The target was holo-[acyl-carrier-protein] synthase from Orientia tsutsugamushi.

Target sequence: MIYGIGTDIIHIPRIEQLINKYSTKFINRILGKNEITIYQSLSIKQQTNFVAKRFAGKESVAKAIGTGITSSLLLRDIEILNNNLGKPIVYIPNAAKILLNNIKLTEYKIDISLSDDYPLAIAFTVISASI

Starting minibinder sequence: SEEENEAEKAKYLAEVEGLYAEVQEVEAIGASGGDPDERARKAKETYEKLKAVADRIQARFDSVDVTAKIIRLEADVLMDMMEIQMEKASRGEQ

Structure prediction before any mutation:
């Protein structure tokens, strides 16, 4: 059973402008602690794409949950990390887990796909009941 | 209409860019060791203007409008910067 879906599109050059203008002030708004570690290990070209995909990804996750980004569900609270195969894995904060549990969605799976084709980055998230 | 939407987004972008200049003025007060009460007052004033613009953008445009999202995101970053300025002013930090 599909509980929710979310999609988001972002303009990569505009993300690059914000990174250049605001540096860590912008990055710290978007990325969580584990993602910042990865970001810092990337080349400058890879960093822009990483942030654009994470922004689109987290917006899409928040939409799939049904709240969007709120004061209780911040972009940096959602982390999207890769497993050993390079598959993106979504980690949501406890507040979002509690929200899903309160609506009786205790066995769920969050799947995400990230893509970019300059100048756009796109994300698609599905939240489904697991078996 | 599309022309009205693009004109309105251009207006919001210009408003955010004008507020960016105000943010820089607040930061300059702090960097020069200026009056902390003036710093805090201007930071709060600029914050409220940024919040009003961000709220109008969110109320006016579809969540998939890429340009509107980026304008709002910049406003949110500037609001974060003004919160830091108010905290630093209250602590007497430069």
């Amino acid at each position: 059973m599909i509980y929710g879906i979310g999609t988001d599109i972002i303009h990569i050059p505009r993300i690059e402008q914000l990174i250049n203008k605001y540096s860590t002030k912008f990055i710290n708004r978007i990325l969580g602690k584990n993602e910042i570690t990865i970001y810092q290990s990337l080349s400058i070209k890879q960093q822009t794409n990483f942030v654009a995909k994470r922004f689109a990804g987290k917006e899409s996750v928040a939409k799939a949950i049904g709240t969007g980004i709120t004061s209780s569900l911040l972009l940096r609270d959602i982390e999207i990390l890769n497993n050993n195969l390079g598959k993106p894995i979504v980690y949501i904060p406890n507040a979002a887990k509690i929200l899903l549990n309160n609506i009786k969605l205790t066995e769920y799976k969050i799947d995400i796909s990230l893509s970019d084709d300059y100048p756009l980055a796109i994300a698609f998230t599905v939240i489904s009941a697991s078996i | 209409s599309e022309e009205e939407n693009e004109a309105e987004k251009a207006k919001y972008l210009a408003e955010v860019e004008g507020l960016y200049a105000e943010v820089q003025e607040v930061e300059a007060i702090g960097a020069s060791g200026g009056d902390p009460d003036e710093r805090a007052r201007k930071a709060k004033e600029t914050y409220e203007k940024l919040k009003a613009v961000a709220d109008r953008i969110q109320a006016r445009f579809d969540s998939v409008d890429v340009t509107a999202k980026i304008i709002r995101l910049e406003a949110d970053v500037l609001m974060d910067m003004m919160e830091i300025q108010m905290e630093k002013a209250s602590r007497g930090e430069q």

All structures and outcomes here were inferred from computational predictions rather than measured.

The first variant made the changes p.Glu17Asp/p.Ile70Asp in the starting design, which served as the initial template (the best design so far). Binder Glu17 had formed a salt bridge with target Lys21, and Ile70 had rested against target Ile10 and Arg14. For the binder carrying this pair, predicted association was strongly disfavored relative to the template. The shorter Asp17 hardly reached Lys21, while Asp70 paired with Arg14 but lost Ile10. Placing a charge beside a hydrophobic patch may have cost more than the new salt bridge returned, though either change could have contributed.

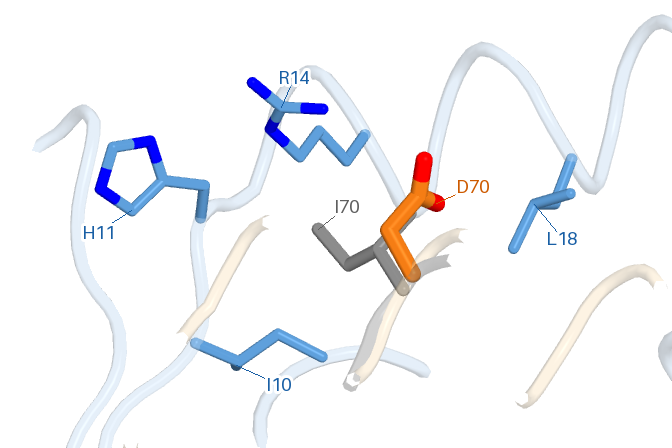
The p.Ile70Asp change, with the old side chain in gray, the new one in orange, and target Ile10, His11, Arg14 and Leu18 in blue. Here and below, any dashes link polar atoms that lie close in one sampled model; the text goes by what most predictions agree on, which may be fewer bonds.

Next, p.Tyr20Glu/p.Ala21Glu altered the binder's first helix, where Tyr20 had lain against target Lys21 and Tyr22 and Ala21 had no steady partner. What happened to predicted binding was that it fell sharply. The binder could not be placed with confidence, so no contacts were available to explain the loss.

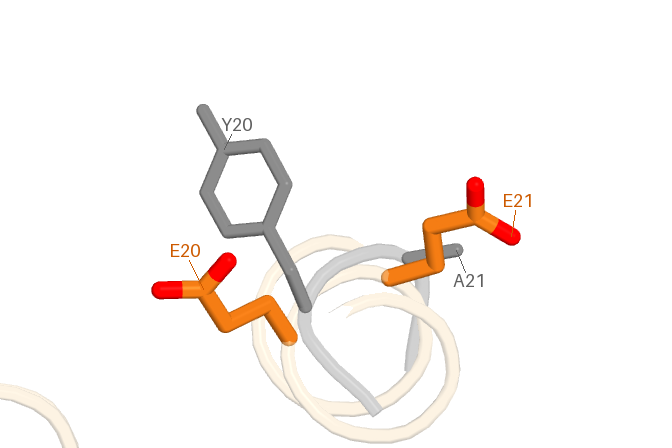
The p.Tyr20Glu/p.Ala21Glu changes, with the old binder overlaid on the new pose and no target residue near enough to draw.

In p.Ala40Leu/p.Leu78Lys, Ala40 on the binder's second helix had made no lasting target contact, whereas Leu78 on the third had leaned on target Tyr22. Relative to the template, the pair was predicted to disfavor complex formation heavily. The binder adopted a different pose, with Lys78 forming salt bridges to target Asp8 and Glu59 near the like charge of target Lys63. Leu40 stayed out of contact. Losing a hydrophobic partner for Tyr22 was a plausible cause, although an effect of Leu40 on the fold could not be excluded.

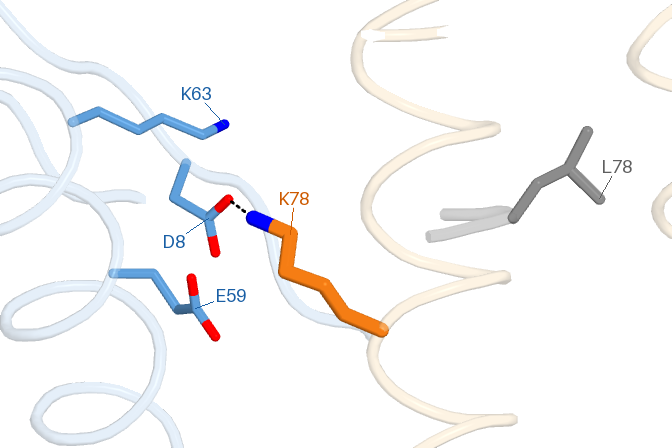
The p.Leu78Lys change near target Asp8, Glu59 and Lys63, with the old binder overlaid on the new pose.

The p.Ile70Thr/p.Asp76Gly variant replaced the isoleucine that touched target Ile10 and Arg14 and an aspartate that was salt-bridged to target Arg29. One would have expected it, from the prediction, to bind more tightly than the template, and it became the new template. Thr70 stayed against Arg14 and hydrogen-bonded to it, while Gly76 accepted a hydrogen bond from Arg29 through its backbone. Elsewhere, binder Glu27 paired with target Lys25, and binder Lys69 hydrogen-bonded to the backbone of target Ile9. A neutral hydroxyl may have suited the surroundings of Arg14, but the credit belonged to both changes together.

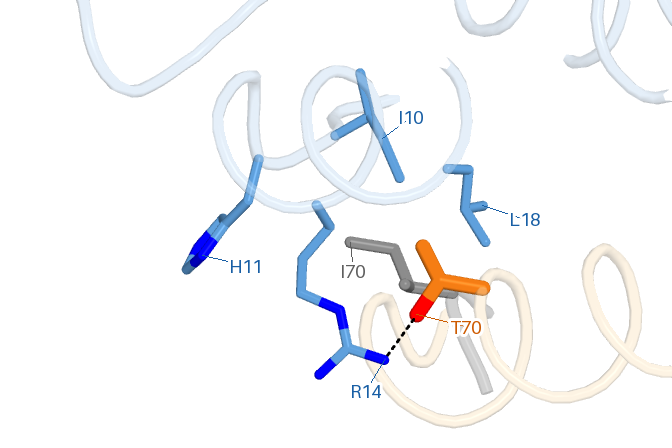
The p.Ile70Thr change among target Ile10, His11, Arg14 and Leu18.

Then came p.Glu74Trp/p.Gly76Trp. Binder Glu74 had touched target Leu18 and Tyr22, hydrogen-bonding to the latter and forming a salt bridge with target Lys21, while Gly76 had its backbone bond to target Arg29. Against the template, computed binding was far weaker. No reliable pose emerged, so crowding by two bulky rings and loss of the glutamate's polar bonds remained only possible explanations.

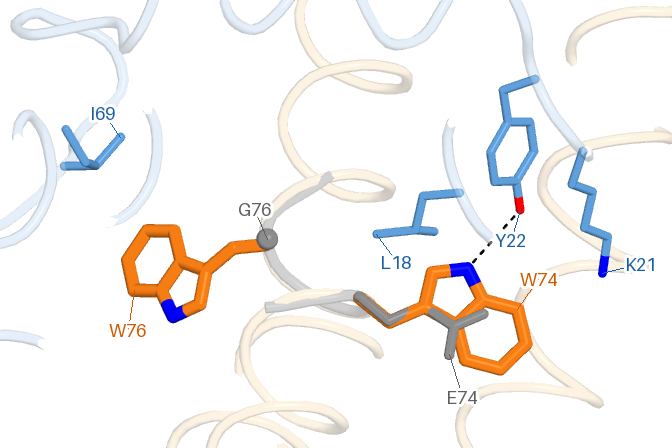
The p.Glu74Trp/p.Gly76Trp changes with target Leu18, Lys21, Tyr22 and Ile69, the old binder overlaid on the new pose.

The single change p.Glu74Tyr replaced that same partner of target Leu18, Lys21 and Tyr22 while leaving binder Gly76 alone. When assessed, this binder was predicted to underperform the template by a wide margin. Its placement was again uncertain, but now the loss could be assigned to position 74. Glutamate probably fitted because it could both pair with a lysine and accept a hydrogen bond from a tyrosine, a combination neither aromatic residue reproduced.

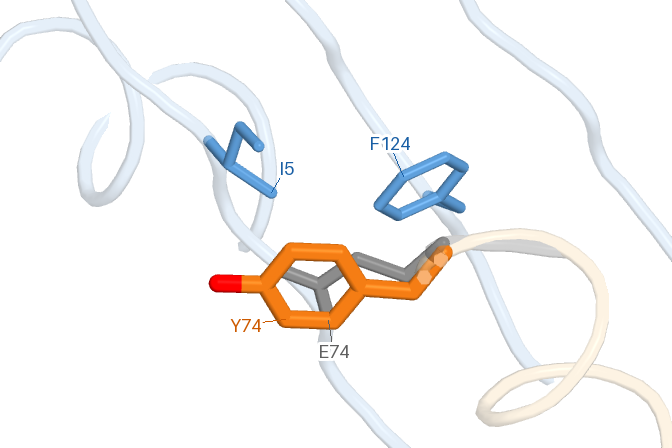
The p.Glu74Tyr change with target Ile5 and Phe124, the old binder overlaid on the new pose.

Further along the third helix, p.Met81Lys replaced a methionine that had nestled against target Tyr22 and Lys25. For the binder carrying it, modelled association was much less favorable than for the template. Lys81 only grazed Lys25, and the salt bridge from binder Glu27 to that residue disappeared. Lysine resembles methionine in length and flexibility, so its positive charge beside another lysine was the likely difficulty.

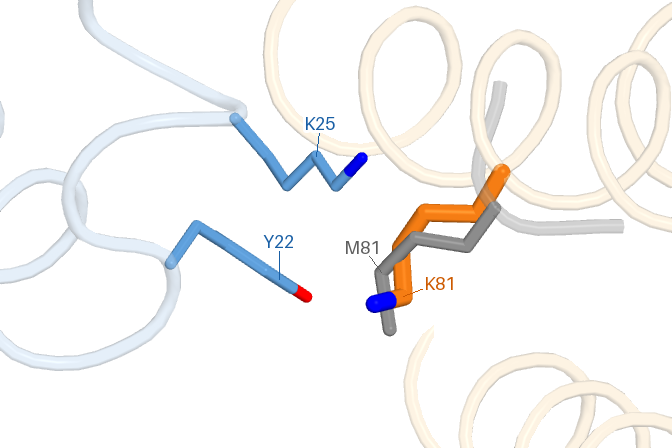
The p.Met81Lys change beside target Tyr22 and Lys25.

The p.Met81Lys/p.Ser90Asp variant repeated that replacement and also changed binder Ser90, which had no consistent target contact. Predicted binding dropped far below that of the template. Lys81 just brushed target Tyr22, and Asp90 found no partner. New contacts elsewhere, including binder Leu73 and Val77 against target Arg29, apparently did not make up for the missing methionine.

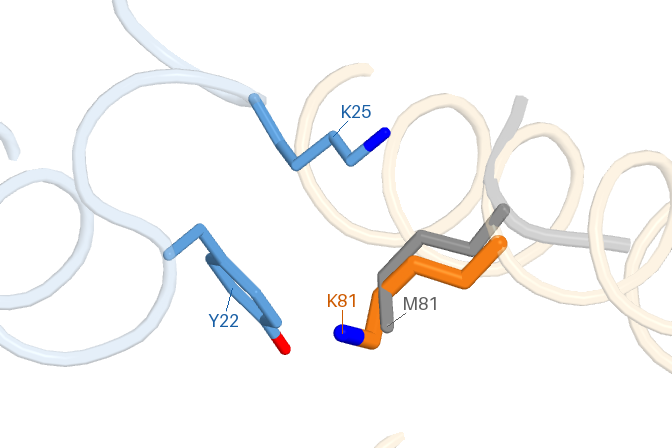
The p.Met81Lys change in the double variant, with target Tyr22 and Lys25.

Back on the first helix, p.Glu17Asp/p.Tyr20Arg altered the glutamate paired with target Lys21 and the ring lying against target Lys21 and Tyr22. Relative to the template, the pair seemed to leave predicted complex formation about unaffected, and it was not carried forward. Asp17 lost steady contact and Arg20 sat near the like charge of Lys21. New hydrogen bonds, from binder Ser63 to target Lys63 and from binder Thr67 to target Arg14, may have compensated. The result suggested that neither Glu17 nor Tyr20 was indispensable in this template.

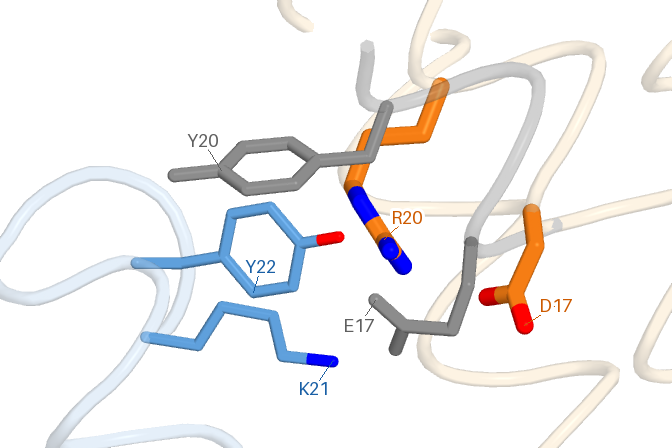
The p.Glu17Asp/p.Tyr20Arg changes facing target Lys21 and Tyr22.

With p.Thr70Trp, the binder exchanged the threonine that touched and hydrogen-bonded to target Arg14. One would have expected this variant to bind about as tightly as the template, which was retained. Trp70 spread across target Ile10, Arg14, Ile15, Leu18 and Phe55, but binder Val66 lost its hold on target Ile9, Ile10 and His11. The large ring apparently traded one set of contacts for another.

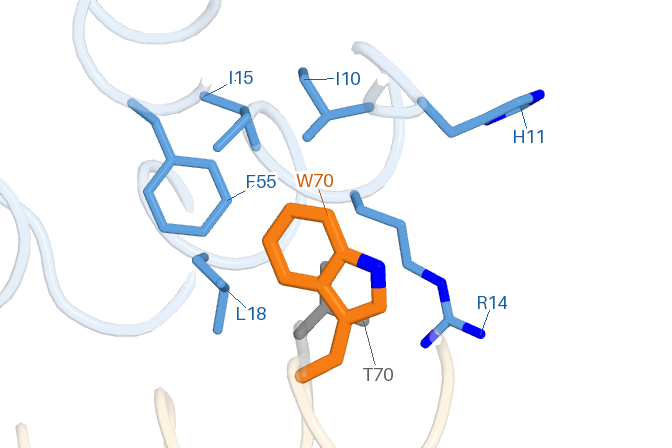
The p.Thr70Trp change among target Ile10, His11, Arg14, Ile15, Leu18 and Phe55.

In the loop before the binder's third helix, p.Val64Asp replaced a valine that had only skimmed target Lys63. Against the template, predicted binding was stronger, and this variant took its place. Asp64 formed a salt bridge with Lys63, which presumably outweighed its nearness to the like charge of target Asp8. Because it was made alone, this change could be credited with the gain.

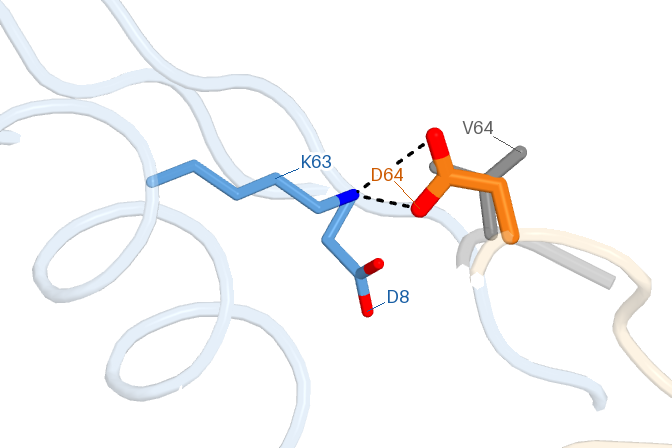
The p.Val64Asp change near target Asp8 and Lys63.

The p.Val66Ser/p.Lys69His changes lay early in the third helix. Binder Val66 had contacted target Ile9, Ile10 and His11, while Lys69 had paired with target Asp8, hydrogen-bonded to the Ile9 backbone and touched target Phe55. On assessment, the binder was predicted to outperform the template, and both changes were kept. Ser66 hydrogen-bonded to Asp8 and touched Phe55. His69 settled against target Phe55, Ile69 and Leu75 and hydrogen-bonded to target Glu59. Meanwhile, binder Asp64 exchanged its salt bridge with target Lys63 for a backbone hydrogen bond and no longer sat close to Asp8. A small hydroxyl and a polar ring may have matched this mixed acidic and hydrophobic surface better, though their effects were not separated.

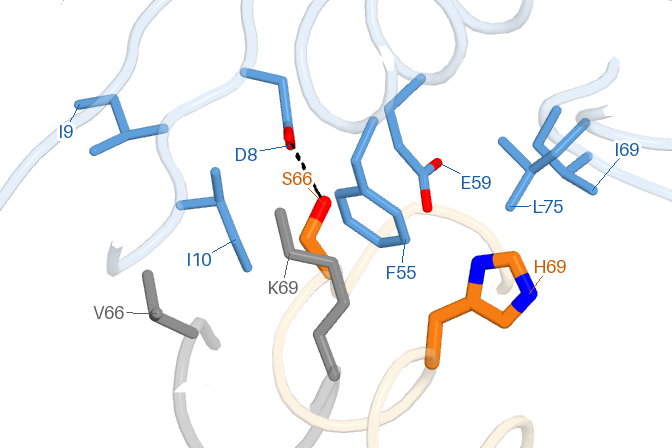
The p.Val66Ser/p.Lys69His changes with target Asp8, Ile9, Ile10, Phe55, Glu59, Ile69 and Leu75.

Before p.Ser63Asn/p.Leu73Asp, binder Ser63 had lightly touched target Glu59 and the loop from Thr67 to Ile69, and Leu73 had sat against target Phe26, Arg29 and Phe55. For the binder carrying both changes, computed association was disfavored relative to the template. The pose shifted, leaving Asn63 without a steady partner and Asp73 against target Tyr22, salt-bridged to target Lys25. A carboxylate probably suited the two phenylalanines poorly, although that change was not tested alone.

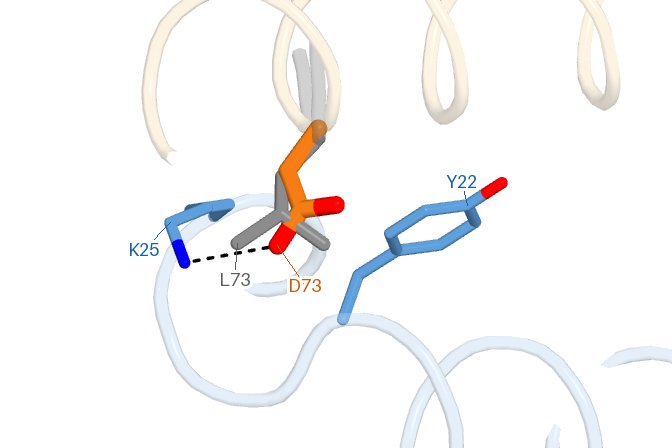
The p.Leu73Asp change near target Tyr22 and Lys25, with the old binder overlaid on the new pose.

The p.Ser63Tyr change put a ring in place of that same lightly engaged serine. Predicted binding stayed about level, and the template stood. Tyr63 lay against target Lys63, Thr67 and Gly68, but the contacts did not explain why this brought no gain.

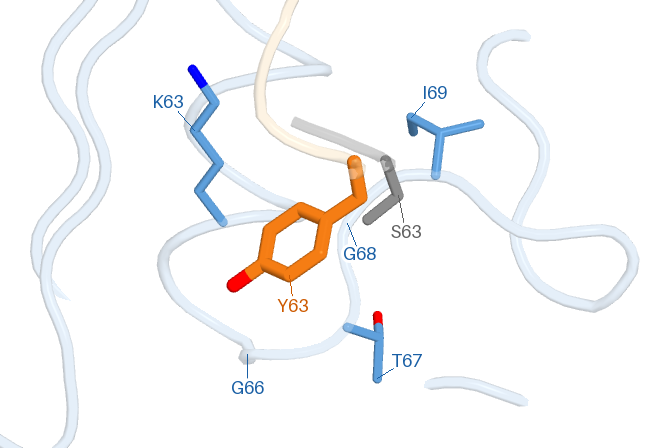
The p.Ser63Tyr change beside target Lys63, Gly66, Thr67, Gly68 and Ile69.

In p.Asp64Val/p.Ile71Phe, the binder gave up an aspartate that had touched target Lys63 and shared a backbone hydrogen bond with it, and an isoleucine that had scarcely reached target Arg14. Relative to the template, the pair seemed to leave modelled complex formation much the same, and it was not adopted. Val64 still touched Lys63 without the hydrogen bond, and Phe71 rested on Arg14. The changes may have offset each other, or Asp64 may have mattered less once its salt bridge had gone.

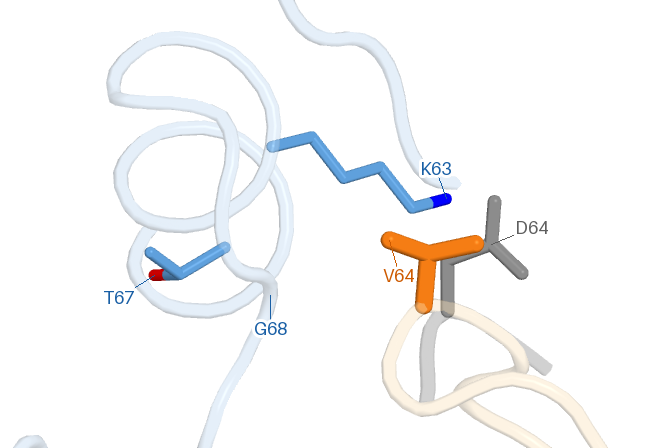
The p.Asp64Val change near target Lys63, Thr67 and Gly68.

The best design overall carried p.Val64Asp/p.Val66Ser/p.Lys69His/p.Ile70Thr/p.Asp76Gly. It was predicted to bind far better than the starting design, with a confidently modelled interface.

Final sequence: SEEENEAEKAKYLAEVEGLYAEVQEVEAIGASGGDPDERARKAKETYEKLKAVADRIQARFDSDDSTAHTIRLEAGVLMDMMEIQMEKASRGEQ

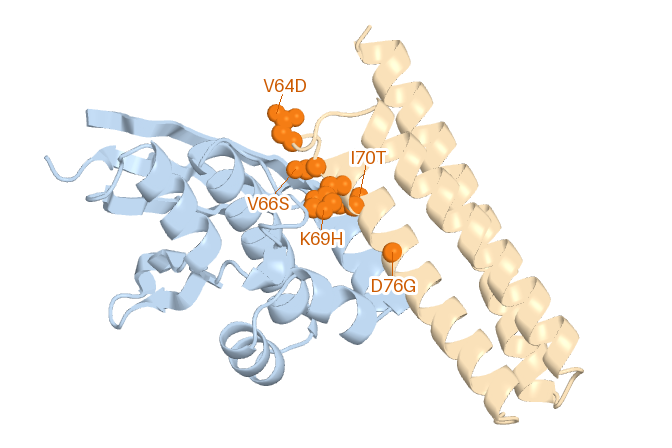
The whole final complex, with the target in pale blue, the binder in pale orange, and side chains that differ from the start as orange spheres.

The predictions favored an interface carried mainly by the binder's third helix. Its hydrophobic residues were Leu73 against target Phe26 and Phe55, and Val77, Leu78 and Met81 around target Tyr22. Acidic residues met the target's basic ones, with Glu74 pairing with Arg14 and Lys21, and Asp80 with Arg29. Toward the start of the helix, the favored binder residues were polar: Asp64 in the loop by target Lys63, Ser66 together with His69 by target Asp8, Phe55 and Glu59, and Thr70 by target Arg14, introduced along with Gly76. Binder position 70 also accepted tryptophan and position 63 tyrosine, while positions 17, 20 and 71 tolerated certain paired changes without benefit.

The predictions argued most directly against an aromatic ring at binder position 74 and lysine at 81. On the evidence of paired changes only, they also discouraged aspartate at 70 or 73, lysine at 78, and glutamates at 20 and 21. New salt bridges did not rescue the variants that put charges on the hydrophobic face of the third helix.